The target is a thioesterase domain-containing protein from Tsukamurella, possibly just one domain of it: MTFQELVDYNASLPFNRWAGIEVLSADREEVVLRLERRDDLCQNVGGLHAALIAGVLENACGYALAMHPGAGGLVTQMDTQFLRPAQGEAFLAVGRVIKPGSKQSFSEADFFVEVDGARGPRFATARALIVPS

The starting binder is a nanobody: QVQLVESGGGLVQAGGSLRLSCVVSGSLFGVTQMGWYRQAPGKQRELVAAITSDGYLRYVDSVKGRFTISKDNAKKTVYLQMNSLKPEDTADYFCNLIIPRGGIRFVWGQGTQVTVSS

Here is the predicted structure of the unmutated complex.
Amino acid sequence: MTFQELVDYNASLPFNRWAGIEVLSADREEVVLRLERRDDLCQNVGGLHAALIAGVLENACGYALAMHPGAGGLVTQMDTQFLRPAQGEAFLAVGRVIKPGSKQSFSEADFFVEVDGARGPRFATARALIVPS
Amino acid sequence: QVQLVESGGGLVQAGGSLRLSCVVSGSLFGVTQMGWYRQAPGKQRELVAAITSDGYLRYVDSVKGRFTISKDNAKKTVYLQMNSLKPEDTADYFCNLIIPRGGIRFVWGQGTQVTVSS
């Protein structure tokens, strides 16, 4: 999987196009997704909707594994921690592989408010079990 | 197994037209995004056109208005109609699809060469 192939795959997904989920960078070490705030992505108190937060974290976990040769699968379980309100103008989700495997793999992701183009406060995290289908 | 077989490439003068075809064997036709990529010598493979599973059409800016992607479900075939061809369109053209199971995996055809002379 190349960076450009991941960008193209991400753009193929109707939800990801609608939400504006962007693949900013991707290699074997980590995948970085970017999302800009829109009012229709937020819950009633102005932070990102929890379903969107979980969906982006799941993408970051799965995409991180996709950058590993011979690896891949479906996320069958994900544990998500909502640490604080996701308030800001843009957000960065960072995914990485904890352990690749032929029968099961583990990935993790962290979600940050973007501050001055860099990773600001972390507002959510996830760990995912990925199984070949 | 899925197999992709491209045809329709060749030599054409600038301003001319070609129609590329990609026959998809197996059960994955239309299930995921299908598309055309190209690779010129010394360059990375780039997206040219795609049709998503929900019918959304994607084109690289340099081919908008000149190229049209389409499909024929009965023939399990994806087409790329290339009009107003330019020398910079010269490349190997590859049909692809994405396997929906086992993670994110692109499947590529063998490619068909398009050469546009000035």

The site is mostly helical, formed by target Glu5, Asp8, Tyr9, Ala11, Ser12, Pro14, Arg17 and Ala66, together with Leu74 on a strand and Met1, Gly72, Gly73 and Ser133 in loops. Residues are numbered sequentially along each chain, without an antibody numbering scheme. All structures and binding effects here are predictions, not experimental findings. Each round edits the baseline, the best design so far.

We begin with glutamine 33 to aspartate, in CDR1, where the glutamine rests against target Ser12. The variant ranks worse. The model cannot place it with confidence, perhaps because the new carboxylate would be repelled by the target's nearby Asp8.

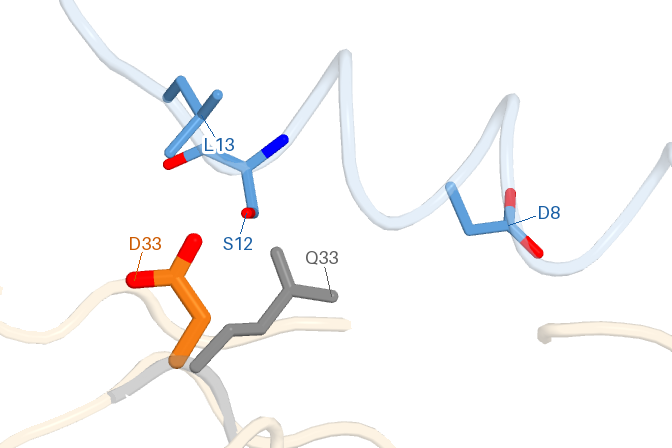
Glutamine 33 (gray) to aspartate (orange), overlaid on the baseline pose, with target Asp8, Ser12 and Leu13 in blue. Throughout, dashed lines are the polar contacts of just the one model drawn; the text goes by what most predictions agree on, which may be fewer bonds.

Round two changes phenylalanine 106 to glutamine, removing a CDR3 ring that lies against target Met1 and Glu5. By the model, this nanobody is less likely to bind. No reliable pose emerges, and a flexible amide is probably a poor substitute for a broad nonpolar face.

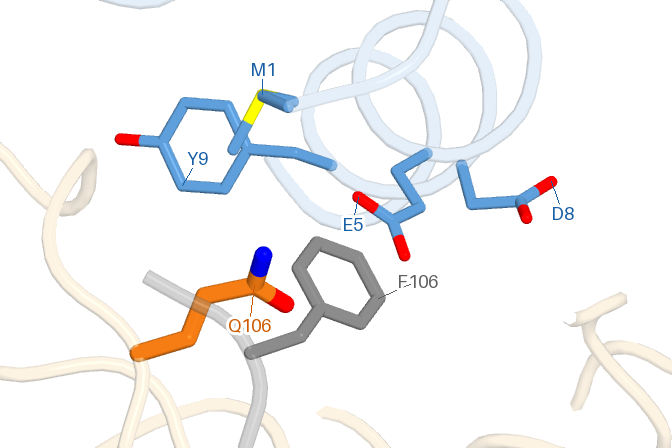
Phenylalanine 106 to glutamine, with target Met1, Glu5, Asp8 and Tyr9.

In CDR2, the next edit is arginine 58 to isoleucine. The arginine forms a salt bridge with target Asp8 and touches Ala11. The edit is predicted to be damaging. The pose becomes uncertain, plausibly because isoleucine offers neither the charge nor the reach to engage Asp8.

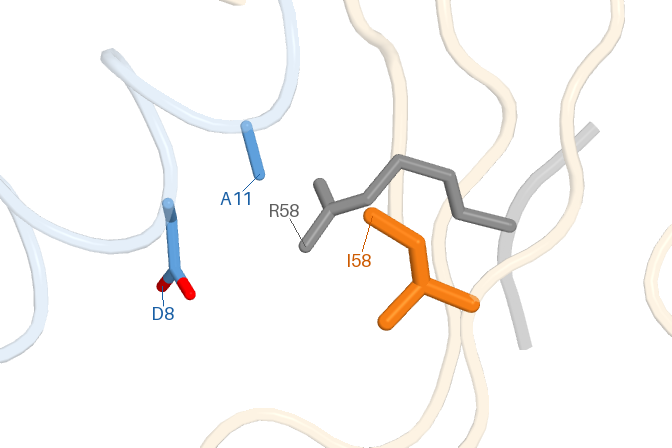
Arginine 58 to isoleucine, beside target Asp8 and Ala11.

Arginine 101 to threonine alters a CDR3 residue that only grazes target Ser133. This is predicted to be tolerated, with essentially no change in rank, and the baseline stays. Threonine makes the same marginal contact, suggesting that the long, charged side chain contributes little.

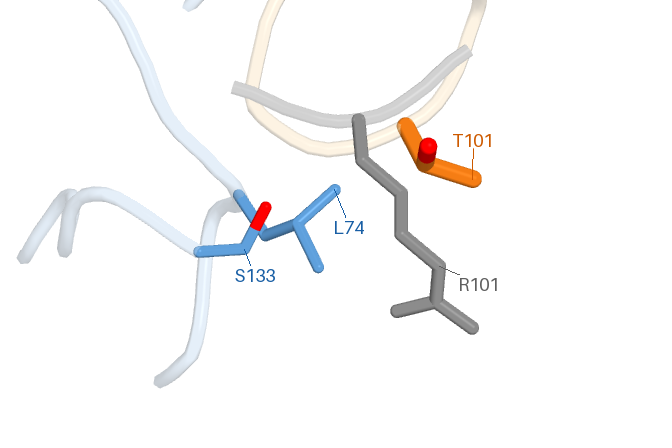
Arginine 101 to threonine, near target Leu74 and Ser133.

Round five takes isoleucine 98 to glutamine, at a CDR3 position that packs against target Tyr9. Predicted affinity decreases. With no dependable pose to inspect, I can only infer that the tyrosine ring prefers a hydrocarbon neighbour to a polar amide.

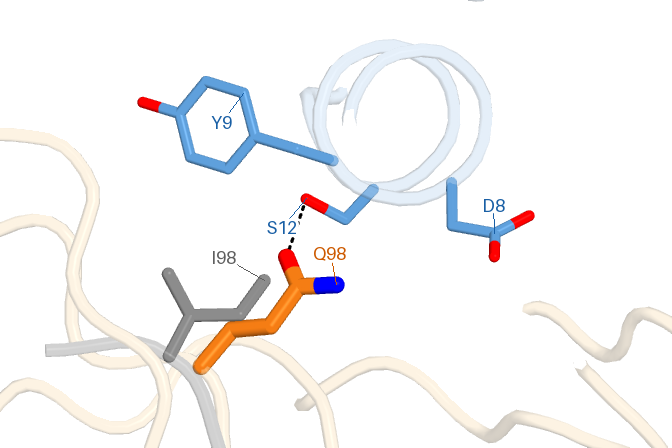
Isoleucine 98 to glutamine, with target Asp8, Tyr9 and Ser12.

Back in CDR1, glutamine 33 to tyrosine replaces the side chain touching target Ser12. The variant ranks about level with the baseline and is not carried forward. Tyrosine keeps that contact and adds none, so there seems to be room for a ring but no reward for it.

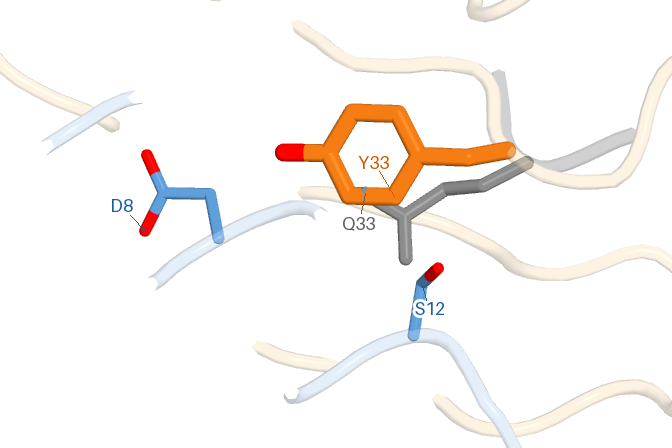
Glutamine 33 to tyrosine, alongside target Asp8 and Ser12.

Next comes tyrosine 56 to asparagine, where the CDR2 ring leans on target Arg17. The model finds binding less likely and settles on no convincing pose. Aromatic faces pair well with arginine's flat, charged end, an interaction that a small amide probably cannot replace.

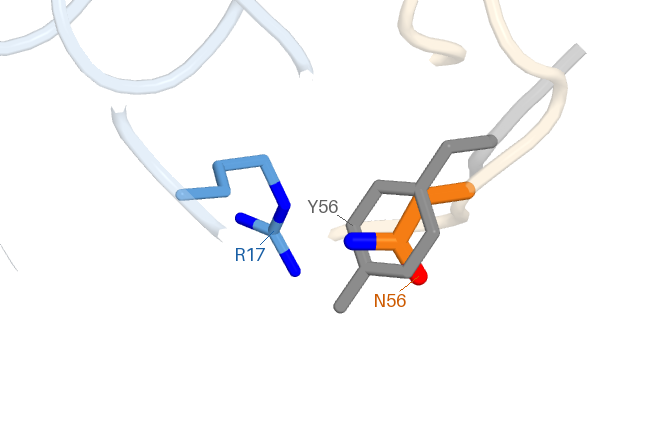
Tyrosine 56 to asparagine, with target Arg17.

Threonine 32 to valine swaps a hydroxyl for a methyl at a CDR1 position with no stable target contact. It ranks better and becomes the baseline. Valine makes no steady contact either, but the binder's Pro100 now meets target Tyr9. The benefit may be indirect, through the way the loops settle against each other.

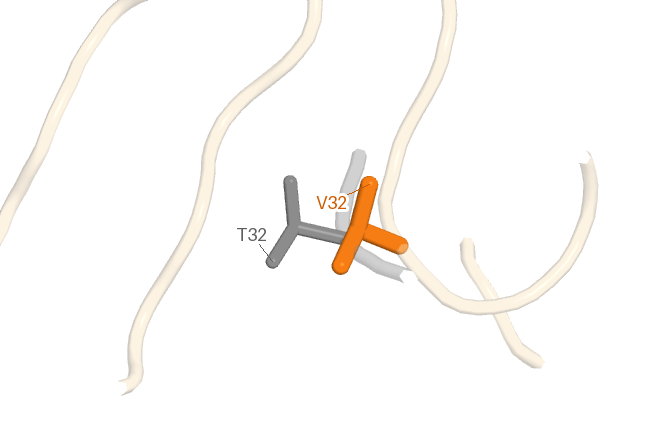
Threonine 32 to valine, with no target residue close enough to draw.

With Val32 in place, round nine changes isoleucine 104 to valine. This CDR3 isoleucine touches target Met1, Tyr9 and Tyr63. Predicted affinity decreases sharply. Valine keeps the first two contacts but no longer reaches Tyr63, so losing a single carbon probably leaves this hydrophobic patch underfilled.

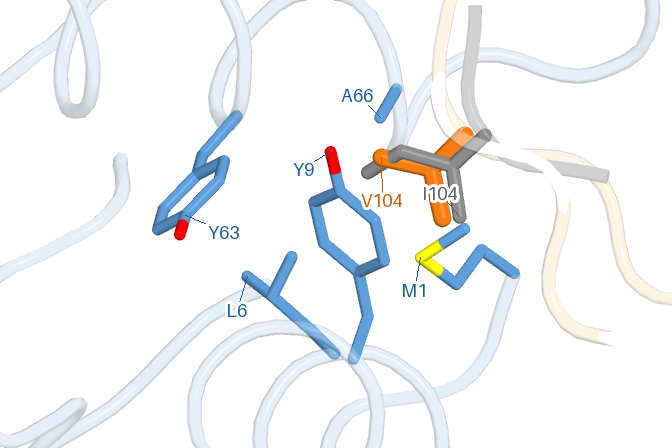
Isoleucine 104 to valine, among target Met1, Leu6, Tyr9, Tyr63 and Ala66.

Phenylalanine 106 to lysine follows, with the ring now contacting target Tyr9 as well as Met1 and Glu5. The variant ranks far worse, and its placement is unreliable. Any attraction between lysine and Glu5 apparently fails to make up for the lost aromatic packing.

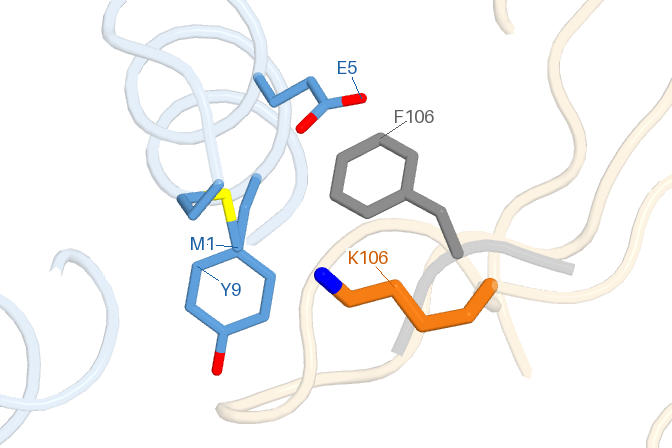
Phenylalanine 106 to lysine, overlaid on the baseline pose, with target Met1, Glu5 and Tyr9.

Phenylalanine 106 to glutamine is then tried on the Val32 baseline, removing the same contacts with target Met1, Glu5 and Tyr9. It is predicted to be severely damaging and again yields no trustworthy pose. Since neutral and charged replacements both suffer, the missing ring is the likely common cause.

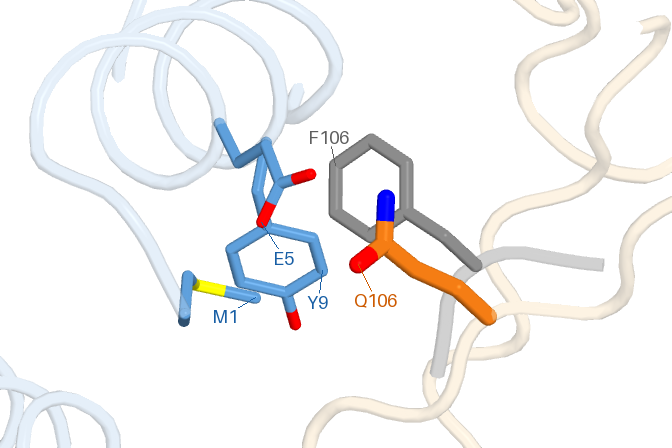
Phenylalanine 106 to glutamine, next to target Met1, Glu5 and Tyr9.

Round twelve changes proline 100 to aspartate, in CDR3, where the proline sits against target Tyr9. Predicted affinity increases, and Asp100 joins the baseline. The aspartate keeps the packing and adds a hydrogen bond to Tyr9. The backbone of binder Arg101 also gains a hydrogen bond to target Ser133, and Gly102 bonds backbone to backbone with target Gly73, although Phe106 loses touch with Met1. The new anchor, perhaps helped by release from proline's constraint, seems to seat the loop better.

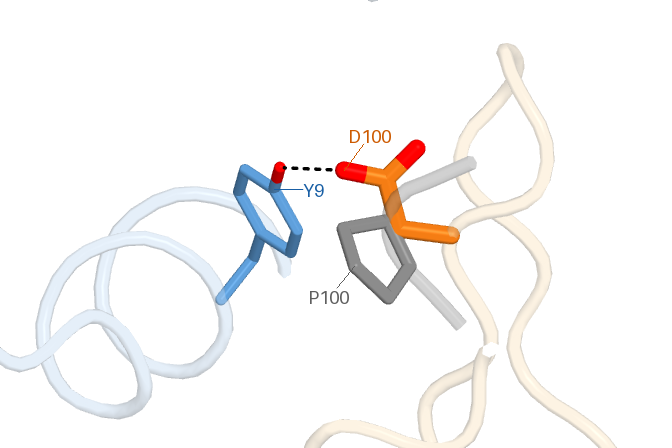
Proline 100 to aspartate, facing target Tyr9.

Aspartate 100 to glutamine then replaces the residue that both packs against and hydrogen-bonds to target Tyr9. This ranks worse. The packing survives, but the hydrogen bond goes, as does the one from the binder's Arg101 backbone to Ser133. A longer, neutral side chain presumably cannot hold the same geometry.

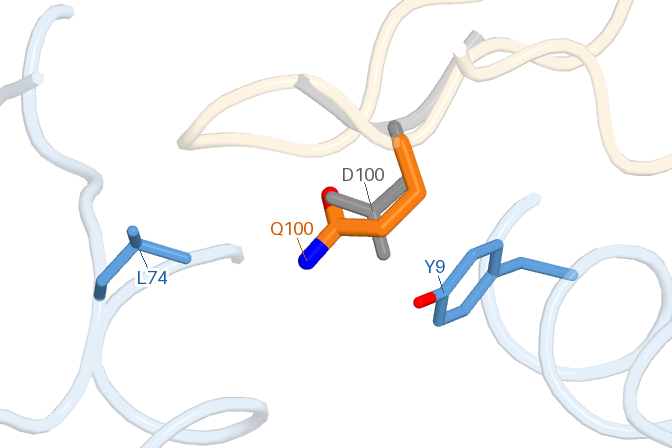
Aspartate 100 to glutamine, with target Tyr9 and Leu74.

Glutamine 33 to asparagine shortens the side chain lying against target Ser12. By the model, the result is much less likely to bind. Yet asparagine keeps that contact and adds a hydrogen bond to Ser12. Elsewhere, binder Leu47, Gly102 and Phe106 gain contacts with target Asp8, Ser133 and Met1, respectively, while Val32 loses Tyr9 and Ile98 loses Asp8. These exchanges do not readily explain so large a drop, though both short side chains tried here fare poorly.

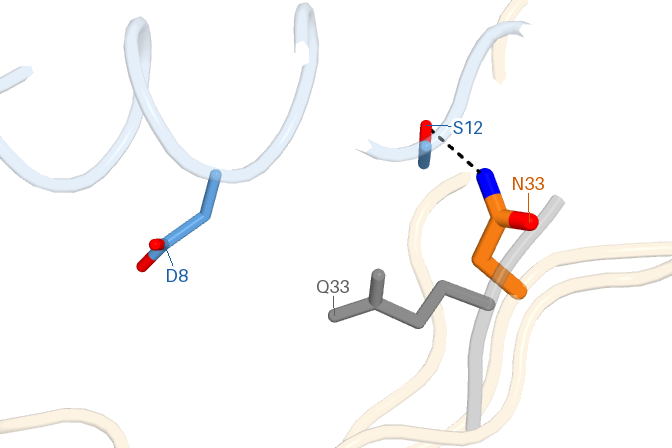
Glutamine 33 to asparagine, near target Asp8 and Ser12.

In round fifteen the edit is threonine 52 to lysine, at a CDR2 position that also touches target Ser12. Predicted affinity decreases steeply, and the model loses confidence in the pose. Bringing a positive charge close to target Arg17 is a plausible cause.

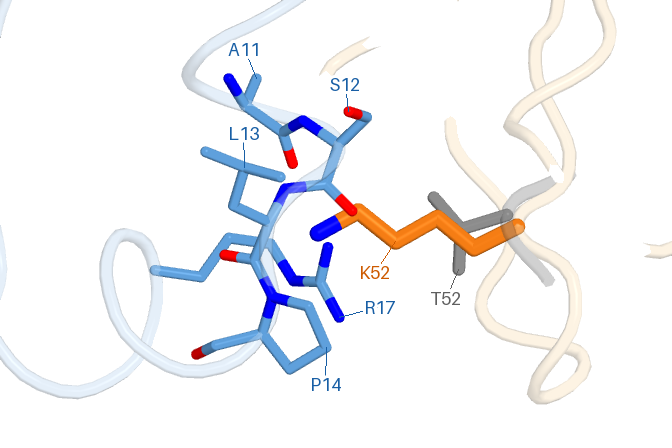
Threonine 52 to lysine, overlaid on the baseline pose, with target Ala11, Ser12, Leu13, Pro14 and Arg17.

Threonine 52 to tyrosine puts a ring in place of that same Ser12 contact. The edit is predicted to be advantageous and enters the baseline. Tyrosine spans target Ala11, Ser12 and Arg17, and binder Val32 now touches Ser12 while Gln33 no longer does. Arg58 gives up both Ala11 and its salt bridge with Asp8. The broader, uncharged packing surface appears to outweigh those losses.

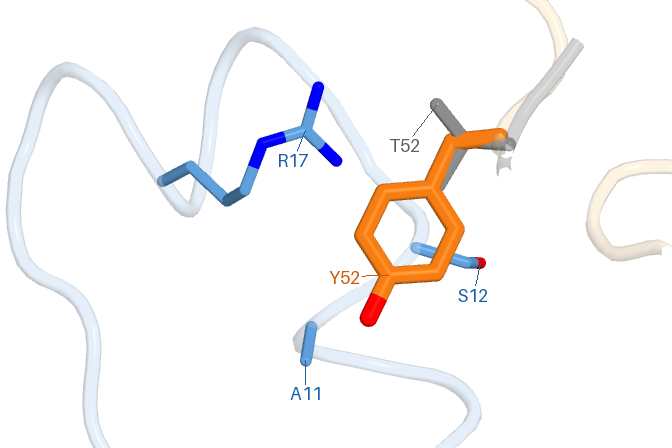
Threonine 52 to tyrosine, with target Ala11, Ser12 and Arg17.

On the Tyr52 baseline, aspartate 100 to threonine revisits the hydrogen bond and packing with target Tyr9. The variant ranks worse. Threonine still touches Tyr9, and binder Phe106 gains contact with it, but three hydrogen bonds disappear: position 100 to Tyr9, Arg101 to Ser133 and Gly102 to Gly73. As with glutamine, polarity alone does not seem to replace the carboxylate.

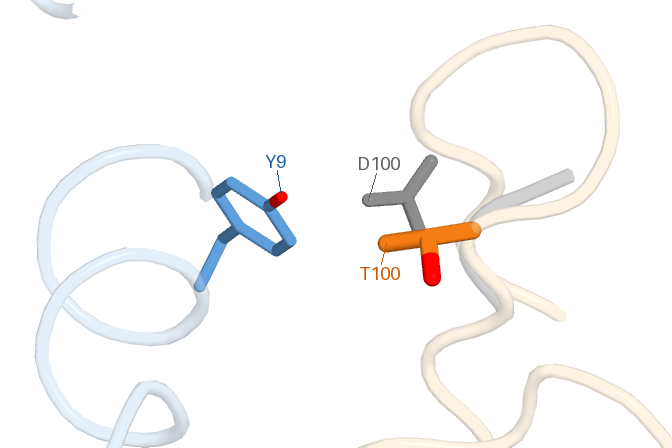
Aspartate 100 to threonine, beside target Tyr9.

The best design carries threonine 32 to valine, proline 100 to aspartate and threonine 52 to tyrosine. It ranks far better than the start, and its predicted interface is confident.

Its sequence is: QVQLVESGGGLVQAGGSLRLSCVVSGSLFGVVQMGWYRQAPGKQRELVAAIYSDGYLRYVDSVKGRFTISKDNAKKTVYLQMNSLKPEDTADYFCNLIIDRGGIRFVWGQGTQVTVSS

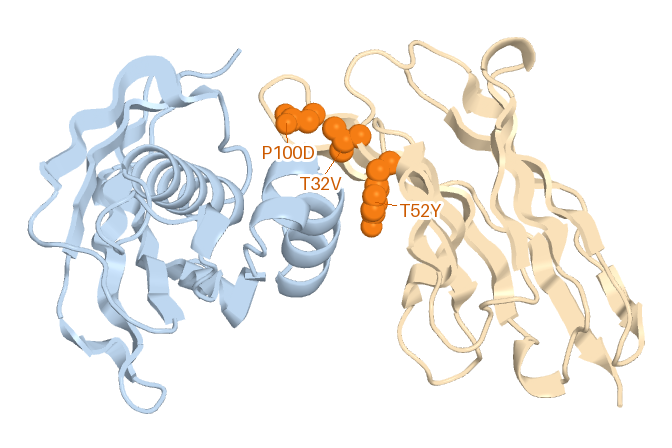
The final complex, with the target in pale blue, the binder in pale orange and the side chains that differ from the start as orange spheres.

What the predictions favor, then, is nonpolar packing around the target's N-terminal helix, secured by a few well-placed polar bonds. Target Tyr9 is the hub, touched by binder Val32, Ile98, Asp100 and Ile104, the last of which also reaches Met1. Phe106 finishes against Glu5 and Asp8. Aspartate is the preferred residue of those tried at 100, where its hydrogen bond to Tyr9 accompanies backbone bonds from CDR3 to target Gly73 and Ser133. The side chain at 101 seems to matter little.

Around target Arg17, the model favors aromatic rings at binder positions 52 and 56. Binder Asp54 forms a salt bridge with that arginine and framework Tyr37 hydrogen-bonds to target Asp8, though neither is tested by an edit. Arg58 appears to matter in the starting design, but its salt bridge is dispensable once Tyr52 is present.

The predictions argue against polar replacements at 98 and 106, trimming Ile104, replacing the ring at 56 with a small amide, putting lysine at 52, and shortening 33 to aspartate or asparagine, even when that adds a hydrogen bond.